Mutating a nanobody against an OmpA-like domain

The target is an OmpA-like domain-containing protein from a Hydrogenophaga species.

Target sequence: MDVPGTSAFDKGRSAVTPGLARQLNDLGKRLESRPTFRVHIVGNGDEGRSDAANRLLAQDRAMSVRDYLLARGADITRLTTEGKAGSRVLELRVEK

Starting nanobody, numbered sequentially along the chain: EVQLQESGGGLVQAGGSLRLSCAASGSLFNVYMMGWYRQAPGKQREVVAVILIDGSTKYVDSVKGRFTISRDNAKNTVYLQMNSLKPEDTAVYYCNVAKSLGYFYNEWGKGTLVTVSS

Computed backbone of the complex, before any changes:
Amino acid sequence: MDVPGTSAFDKGRSAVTPGLARQLNDLGKRLESRPTFRVHIVGNGDEGRSDAANRLLAQDRAMSVRDYLLARGADITRLTTEGKAGSRVLELRVEK
Amino acid sequence: EVQLQESGGGLVQAGGSLRLSCAASGSLFNVYMMGWYRQAPGKQREVVAVILIDGSTKYVDSVKGRFTISRDNAKNTVYLQMNSLKPEDTAVYYCNVAKSLGYFYNEWGKGTLVTVSS
Repeated sequence: MDVPGTSAFDKGRSAVTPGLARQLNDLGKRLESRPTFRVHIVGNGDEGRSDAANRLLAQDRAMSVRDYLLARGADITRLTTEGKAGSRVLELRVEK
Repeated sequence: EVQLQESGGGLVQAGGSLRLSCAASGSLFNVYMMGWYRQAPGKQREVVAVILIDGSTKYVDSVKGRFTISRDNAKNTVYLQMNSLKPEDTAVYYCNVAKSLGYFYNEWGKGTLVTVSS
């Protein structure tokens, strides 16, 4: 599941938007019925002045998404995150 | 705004214990989750344990049974009791709050260093 970065987050921000939250709610419901599935979350970030700034933003975005899913009941042991500097796409990789 | 101040880090021998504290100042009414993360040298910041507003707790497998997250609402303080420490637990530990105000976002502390020697 790929979400364009401009649809997922406001520029320079890591807060989960109401629109992204609705998509994450749908994903969370699917995960409730499939307890063996894992989600790898790749945060996006190409808006900063350096690779380091982009990586931090991307990491923060991935962590915000994971925290939202945790609050909705996702299993903490099945969520992993990374930040990808230069990416324009938030990736939610659902894996068996 | 929420400001977070961690304390309780330090040097401890393997098998030892530490208790981390995170004092929160500011408004917490929009906070839906608080937690502890850690970052080992050369690695990404990782979740360790979280406590939800309803008091339920979740732990990653590597710390389950050894670490306990708790909260004192009267003091606006979150704790991480770390027992049976291993060298692999060496990291900077960060306190975190997750907030909801139309958007869903995190605020972070500055971190406290935990070093576990063999």

All structures and binding outcomes here are computed predictions, not assay results.

Round 1. The binder mutation is K58->Q, in CDR2. The lysine hydrogen-bonds to the backbone of target L70 and A74 and rests against I76. K58->Q — predicted call: far better. The glutamine bonds to the backbone of target A74 and I76 and lies against D75 and I76. Its amide can both donate and accept hydrogen bonds, which may suit this exposed backbone, though contacts also shift elsewhere and the benefit could depend on context. This variant becomes the parent sequence.

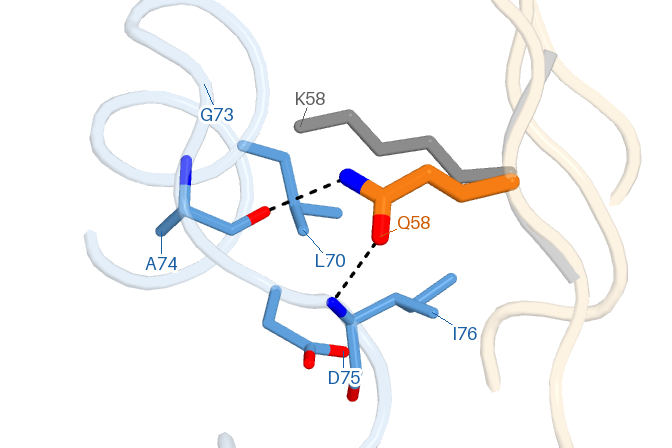
K58->Q near target L70, A74, D75 and I76, with the old side chain gray, the new one orange and target residues blue. Dashes in these pictures mark polar contacts in a single prediction; the text follows the consensus of the predictions, so the two can differ.

Round 2. N106->R changes a CDR3 asparagine that hydrogen-bonds to target D67. Predicted effect on affinity, N106->R: beneficial. The arginine forms salt bridges with target D60 and D67 and leans on S64. These aspartates sit about two helical turns apart, and a long cationic side chain probably helps by reaching both. R106 joins the parent sequence.

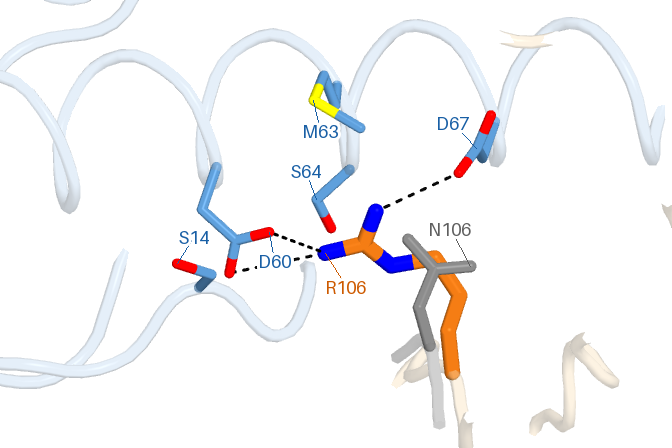
N106->R near target D60, S64 and D67.

Round 3. V31->I enlarges a CDR1 residue that has no lasting contact with the target. In silico, the variant's affinity is on par with the parent sequence. Isoleucine makes no lasting contact either, so the added carbon presumably has nothing to act on. V31 stays.

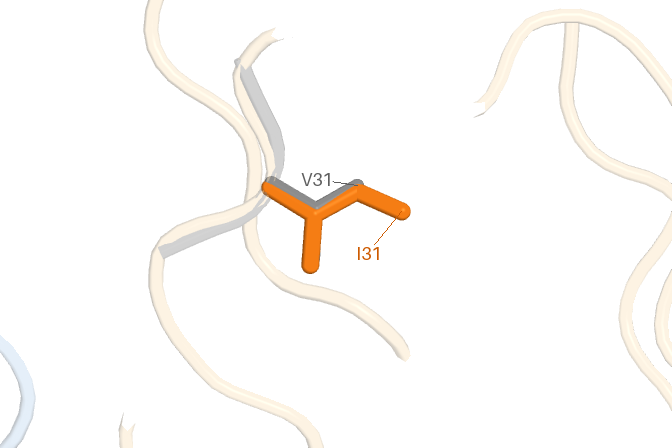
V31->I, with no target residue close enough to draw.

Round 4. R106->F puts an aromatic ring in place of the arginine bridging target D60 and D67. When binding is modelled for this variant, the result is a large loss relative to the parent sequence. Phenylalanine still lies against target S64 and D67, but both salt bridges are gone. It likely covers an acidic surface without offering a polar partner. R106 stays.

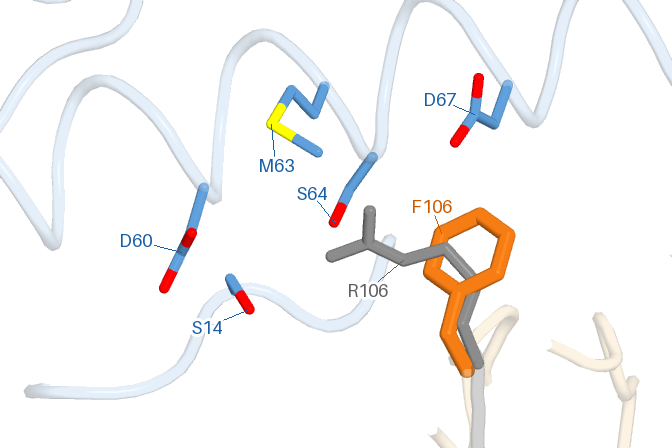
R106->F near target D60, S64 and D67.

Round 5. Y59->G removes a CDR2 side chain at a position that only grazes target I76 and T77. In this binder, Y59->G is not expected to alter binding. The same faint contacts persist with glycine, suggesting that the ring adds little to the interface. The mutation is not kept.

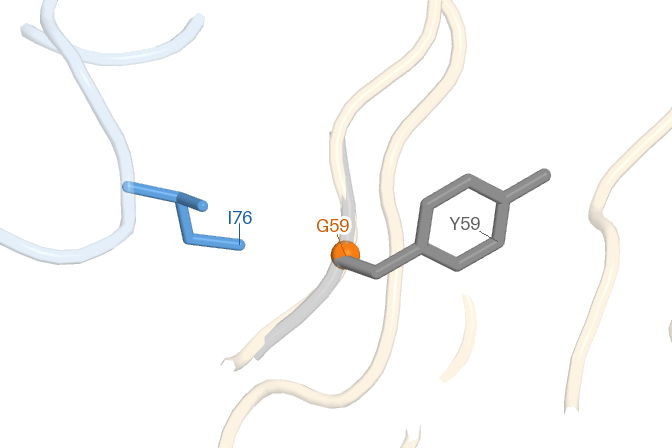
Y59->G near target I76.

Round 6. Y103->R replaces a CDR3 tyrosine that hydrogen-bonds to target D10 and lies across A15, T17 and P18. The predicted effect on binding is neutral. Arginine makes a salt bridge with target D10 and runs along A15 through P18, apparently trading one adequate set of contacts for another. Y103 stays.

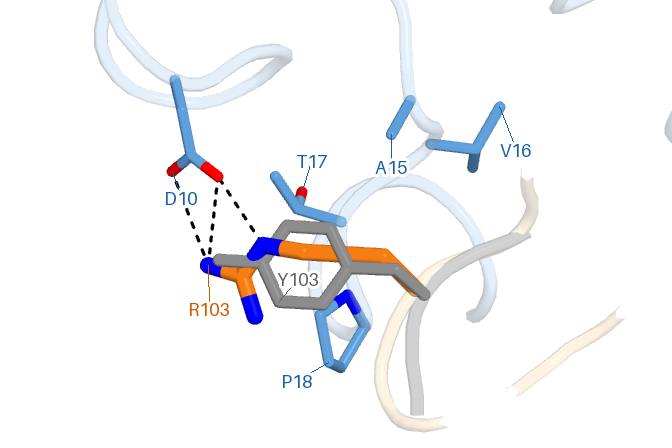
Y103->R near target D10 and A15 through P18.

Round 7. F104->I and R106->K come together in CDR3. F104 shares a backbone hydrogen bond with target V16 and nestles among V16, D67, Y68 and A71, while R106 bridges target D60 and D67. F104->I with R106->K — predicted call: worse. Neither new residue holds a stable contact, the nanobody shifts on the target, and binder Y103 loses its bond to target D10. Conserving hydrophobicity and charge is not enough here, though the blame cannot be divided. Both are dropped.

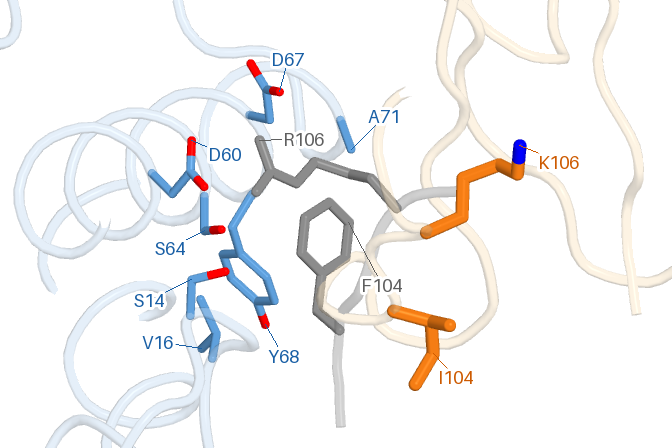
F104->I and R106->K near target V16, D60, D67 and Y68.

Round 8. F104->L changes only the ring that sits among target V16, D67, Y68 and A71. Predicted effect on affinity, F104->L: strongly detrimental. Leucine touches only target D67, and the backbone bond to V16 disappears, as does the bond from binder Y103 to target D10. The ring probably seats this stretch of CDR3, which would explain how a side-chain change costs a backbone interaction. F104 stays.

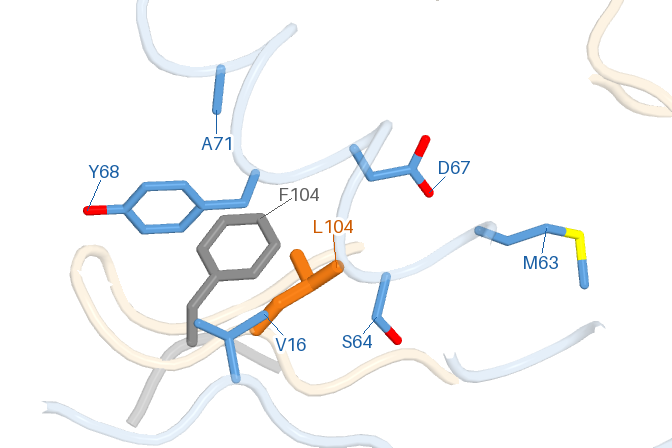
F104->L near target V16, D67, Y68 and A71.

Round 9. Y32->Q and M34->R alter two CDR1 residues, neither in sustained contact with the target. In silico, the variant's affinity improves over the parent sequence. Q32 just brushes target A71 and R34 has no stable partner on the target, so the contacts do not explain the gain. Neither mutation can be credited alone, and both are carried forward.

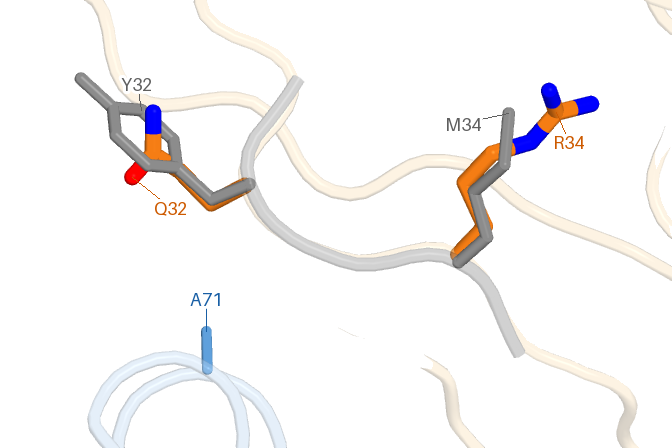
Y32->Q and M34->R, shown with target A71.

Round 10. M33->I replaces a CDR1 methionine lying against target D67, L70 and A71. Modelled binding for this variant shows a loss relative to the parent sequence. Isoleucine keeps target L70 and A71 but no longer reaches D67. The longer, flexible methionine probably follows the helix surface better than a branched side chain does. M33 stays.

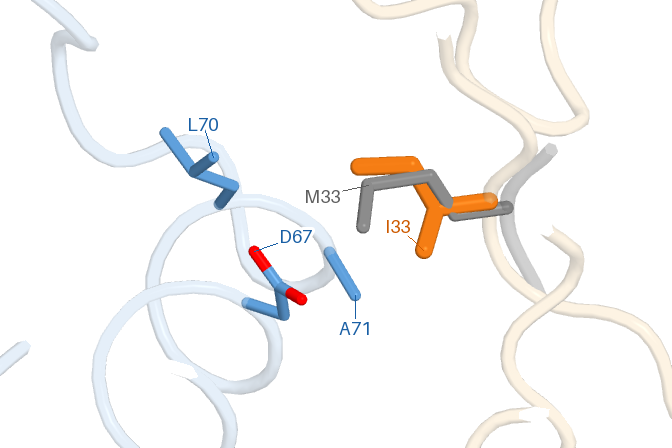
M33->I near target D67, L70 and A71.

Round 11. F104->Y adds a hydroxyl to the ring beside target V16 and Y68, and R106->S shortens the residue bridging target D60 and D67. In this binder, the pair is predicted to reduce binding. Tyrosine retains the phenylalanine's contacts and adds a hydrogen bond to the backbone of target D67, whereas serine hardly reaches D67. The missing salt bridges are a plausible cause, but the two mutations are not separated. Neither is kept.

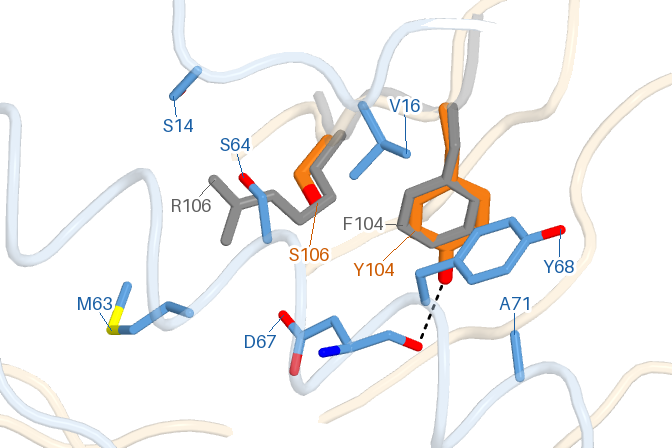
F104->Y and R106->S near target V16, S64, D67 and Y68.

Round 12. G102->D adds a charge at a CDR3 position that skims target V16 and P18. The computed effect on binding is neutral. Aspartate touches the same residues just as lightly, so there seems to be room for it but no useful partner. G102 stays.

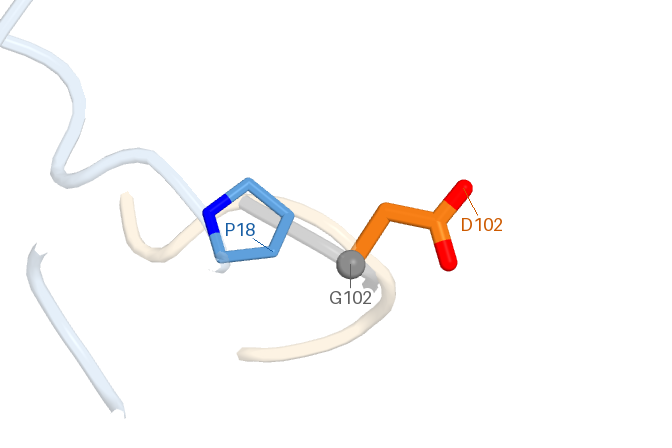
G102->D near target P18.

Round 13. Y59->F removes the hydroxyl from a CDR2 residue in marginal contact with target I76. Y59->F — predicted call: no difference. The contact remains marginal, which agrees with round 5 in suggesting that this side chain matters little to binding. Y59 stays.

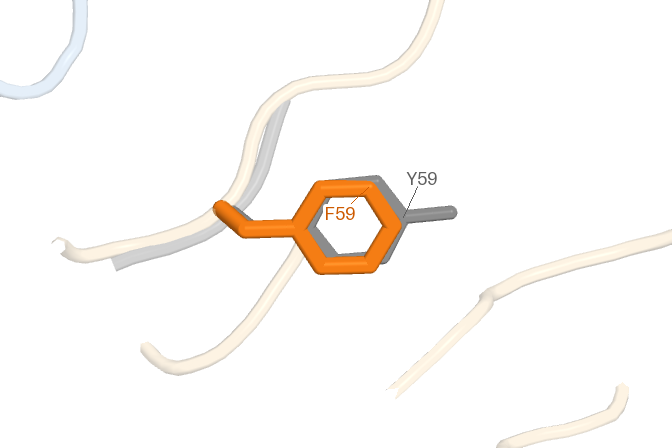
Y59->F, with no target residue near enough to show.

Round 14. Q58->K restores the starting lysine where glutamine bonds to the backbone of target A74 and I76. Effect on affinity, Q58->K: none expected. Lysine rests against target G73, A74 and I76 without those hydrogen bonds. The contacts do not explain why undoing the large gain of round 1 has no clear cost. The parent sequence has since changed at 32, 34 and 106, so the value of glutamine may depend on its background. Q58 stays.

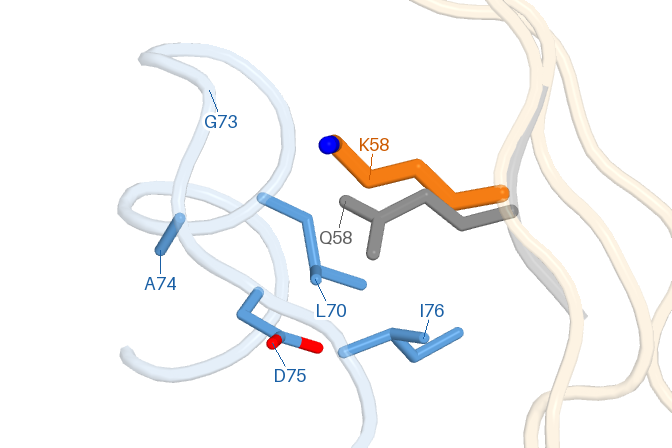
Q58->K near target G73, A74, D75 and I76.

Round 15. F104->Y is now paired with R106->Q. The phenylalanine contacts target V16, D67, Y68 and A71, and the arginine pairs with target D60 and D67. In silico, affinity declines sharply relative to the parent sequence. Tyrosine preserves the ring's contacts, while glutamine hydrogen-bonds to target D67 and leaves D60 unengaged. Loss of the charge may again contribute, but a cost from tyrosine cannot be excluded. Both are dropped.

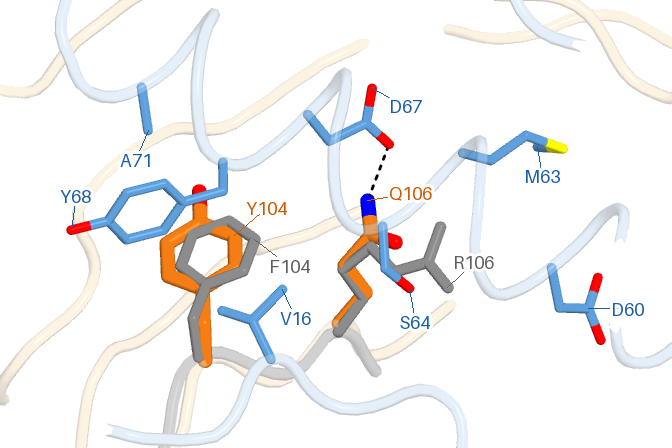
F104->Y and R106->Q near target V16, D60, D67 and Y68.

Round 16. Y59->H changes the residue grazing target I76, and F104->L replaces the ring among target V16, D67, Y68 and A71. When binding is computed, the result is a loss relative to the parent sequence. Histidine lightly touches target I76 and T77, and leucine again keeps only D67. Since F104->L was damaging alone in round 8, it is the likelier cause. Neither is kept.

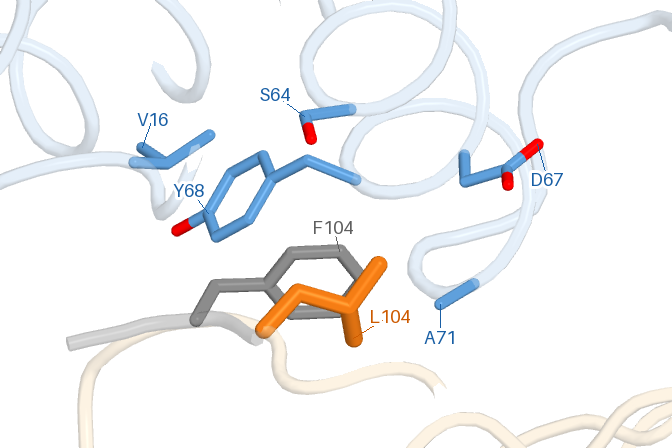
F104->L near target V16, D67, Y68 and A71.

Round 17. L52->I alters a CDR2 leucine resting on target A71, and R106->N restores asparagine in place of the bridge to target D60 and D67. In this binder, the pair is predicted to leave binding about unchanged. Isoleucine keeps target A71, asparagine hydrogen-bonds to D67, and binder W108 gains contact with target M63. The salt bridges are thus not always required. Other packing may compensate for them, though this pair cannot establish that. The parent sequence stands.

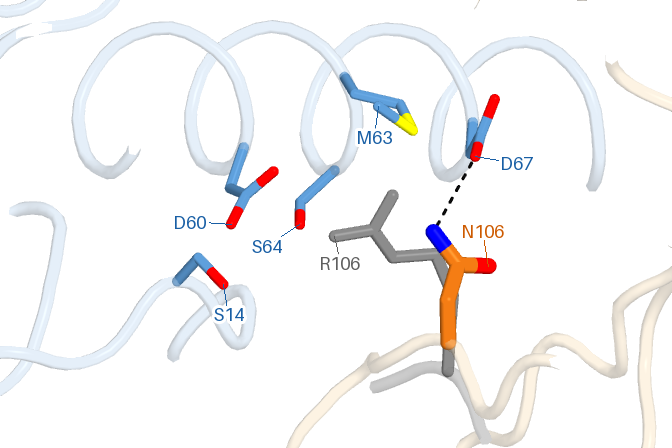
R106->N near target D60, S64 and D67.

Round 18. L52->F enlarges the residue on target A71, while F104->I replaces the ring beside target V16, D67, Y68 and A71. The predicted effect on binding is strongly negative. F52 contacts target L70 instead, and I104 keeps target D67 and Y68 but loses V16 and A71. Binder Y103 also loses its bond to target D10. This resembles the other aliphatic replacements at 104, although F52 may share the blame. Both are dropped.

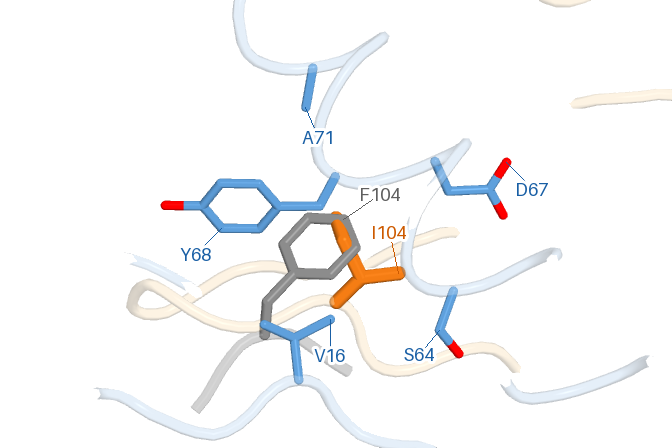
F104->I near target V16, D67, Y68 and A71.

Round 19. Y103->F removes the hydroxyl from the CDR3 tyrosine that hydrogen-bonds to target D10. Y103->F — predicted call: no difference. The bond is lost, but the ring still covers target D10, A15, T17 and P18. Together with round 6, this suggests that covering the patch matters more than any particular bond to D10. Y103 stays.

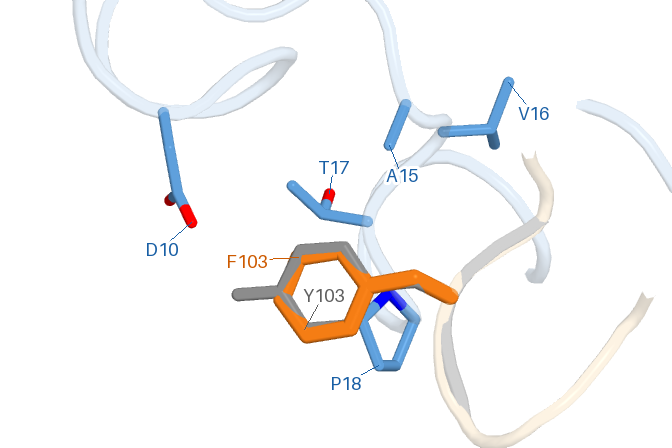
Y103->F near target D10, A15, T17 and P18.

The best design is the parent sequence established in round 9, carrying Y32->Q, M34->R, K58->Q and N106->R. It is predicted to bind far better than the starting nanobody, and its interface is modelled with confidence.

Final sequence: EVQLQESGGGLVQAGGSLRLSCAASGSLFNVQMRGWYRQAPGKQREVVAVILIDGSTQYVDSVKGRFTISRDNAKNTVYLQMNSLKPEDTAVYYCNVAKSLGYFYREWGKGTLVTVSS

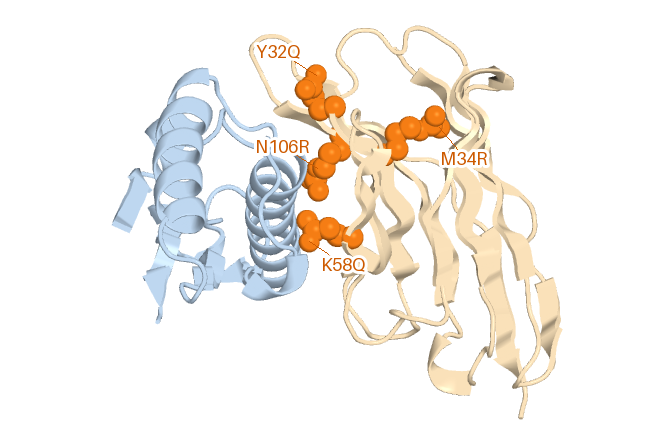
The final complex, with the target pale blue, the binder pale orange and side chains that differ from the start as orange spheres.

The predictions favor a binder that covers the target's helical face from D60 to A71 and reaches the loops beside it. At binder 104 they favor phenylalanine, with its ring against target Y68 and A71 and its backbone bonded to V16. At binder 106 they favor arginine spanning target D60 and D67, although asparagine matches it when accompanied by L52->I. Methionine is preferred to isoleucine at binder 33. Glutamine at 58 suits the backbone of target A74 and I76, but its advantage appears only in the starting background. Binder Q32 and R34 are favored as a pair, for reasons the contacts leave open.

Binder Y37, Q44, R45, V47 and V60 in the framework, along with L52 and Y105, complete the modelled interface, though none is tested alone. Binder 103 accepts tyrosine, phenylalanine or arginine, all large enough to lie across target A15 to P18, and the changes tried at 31, 59 and 102 make little difference. The predictions argue against leucine at 104 and phenylalanine at 106. On the weaker evidence of paired mutations, they also discourage isoleucine at 104, lysine at 106, and tyrosine at 104 combined with serine or glutamine at 106.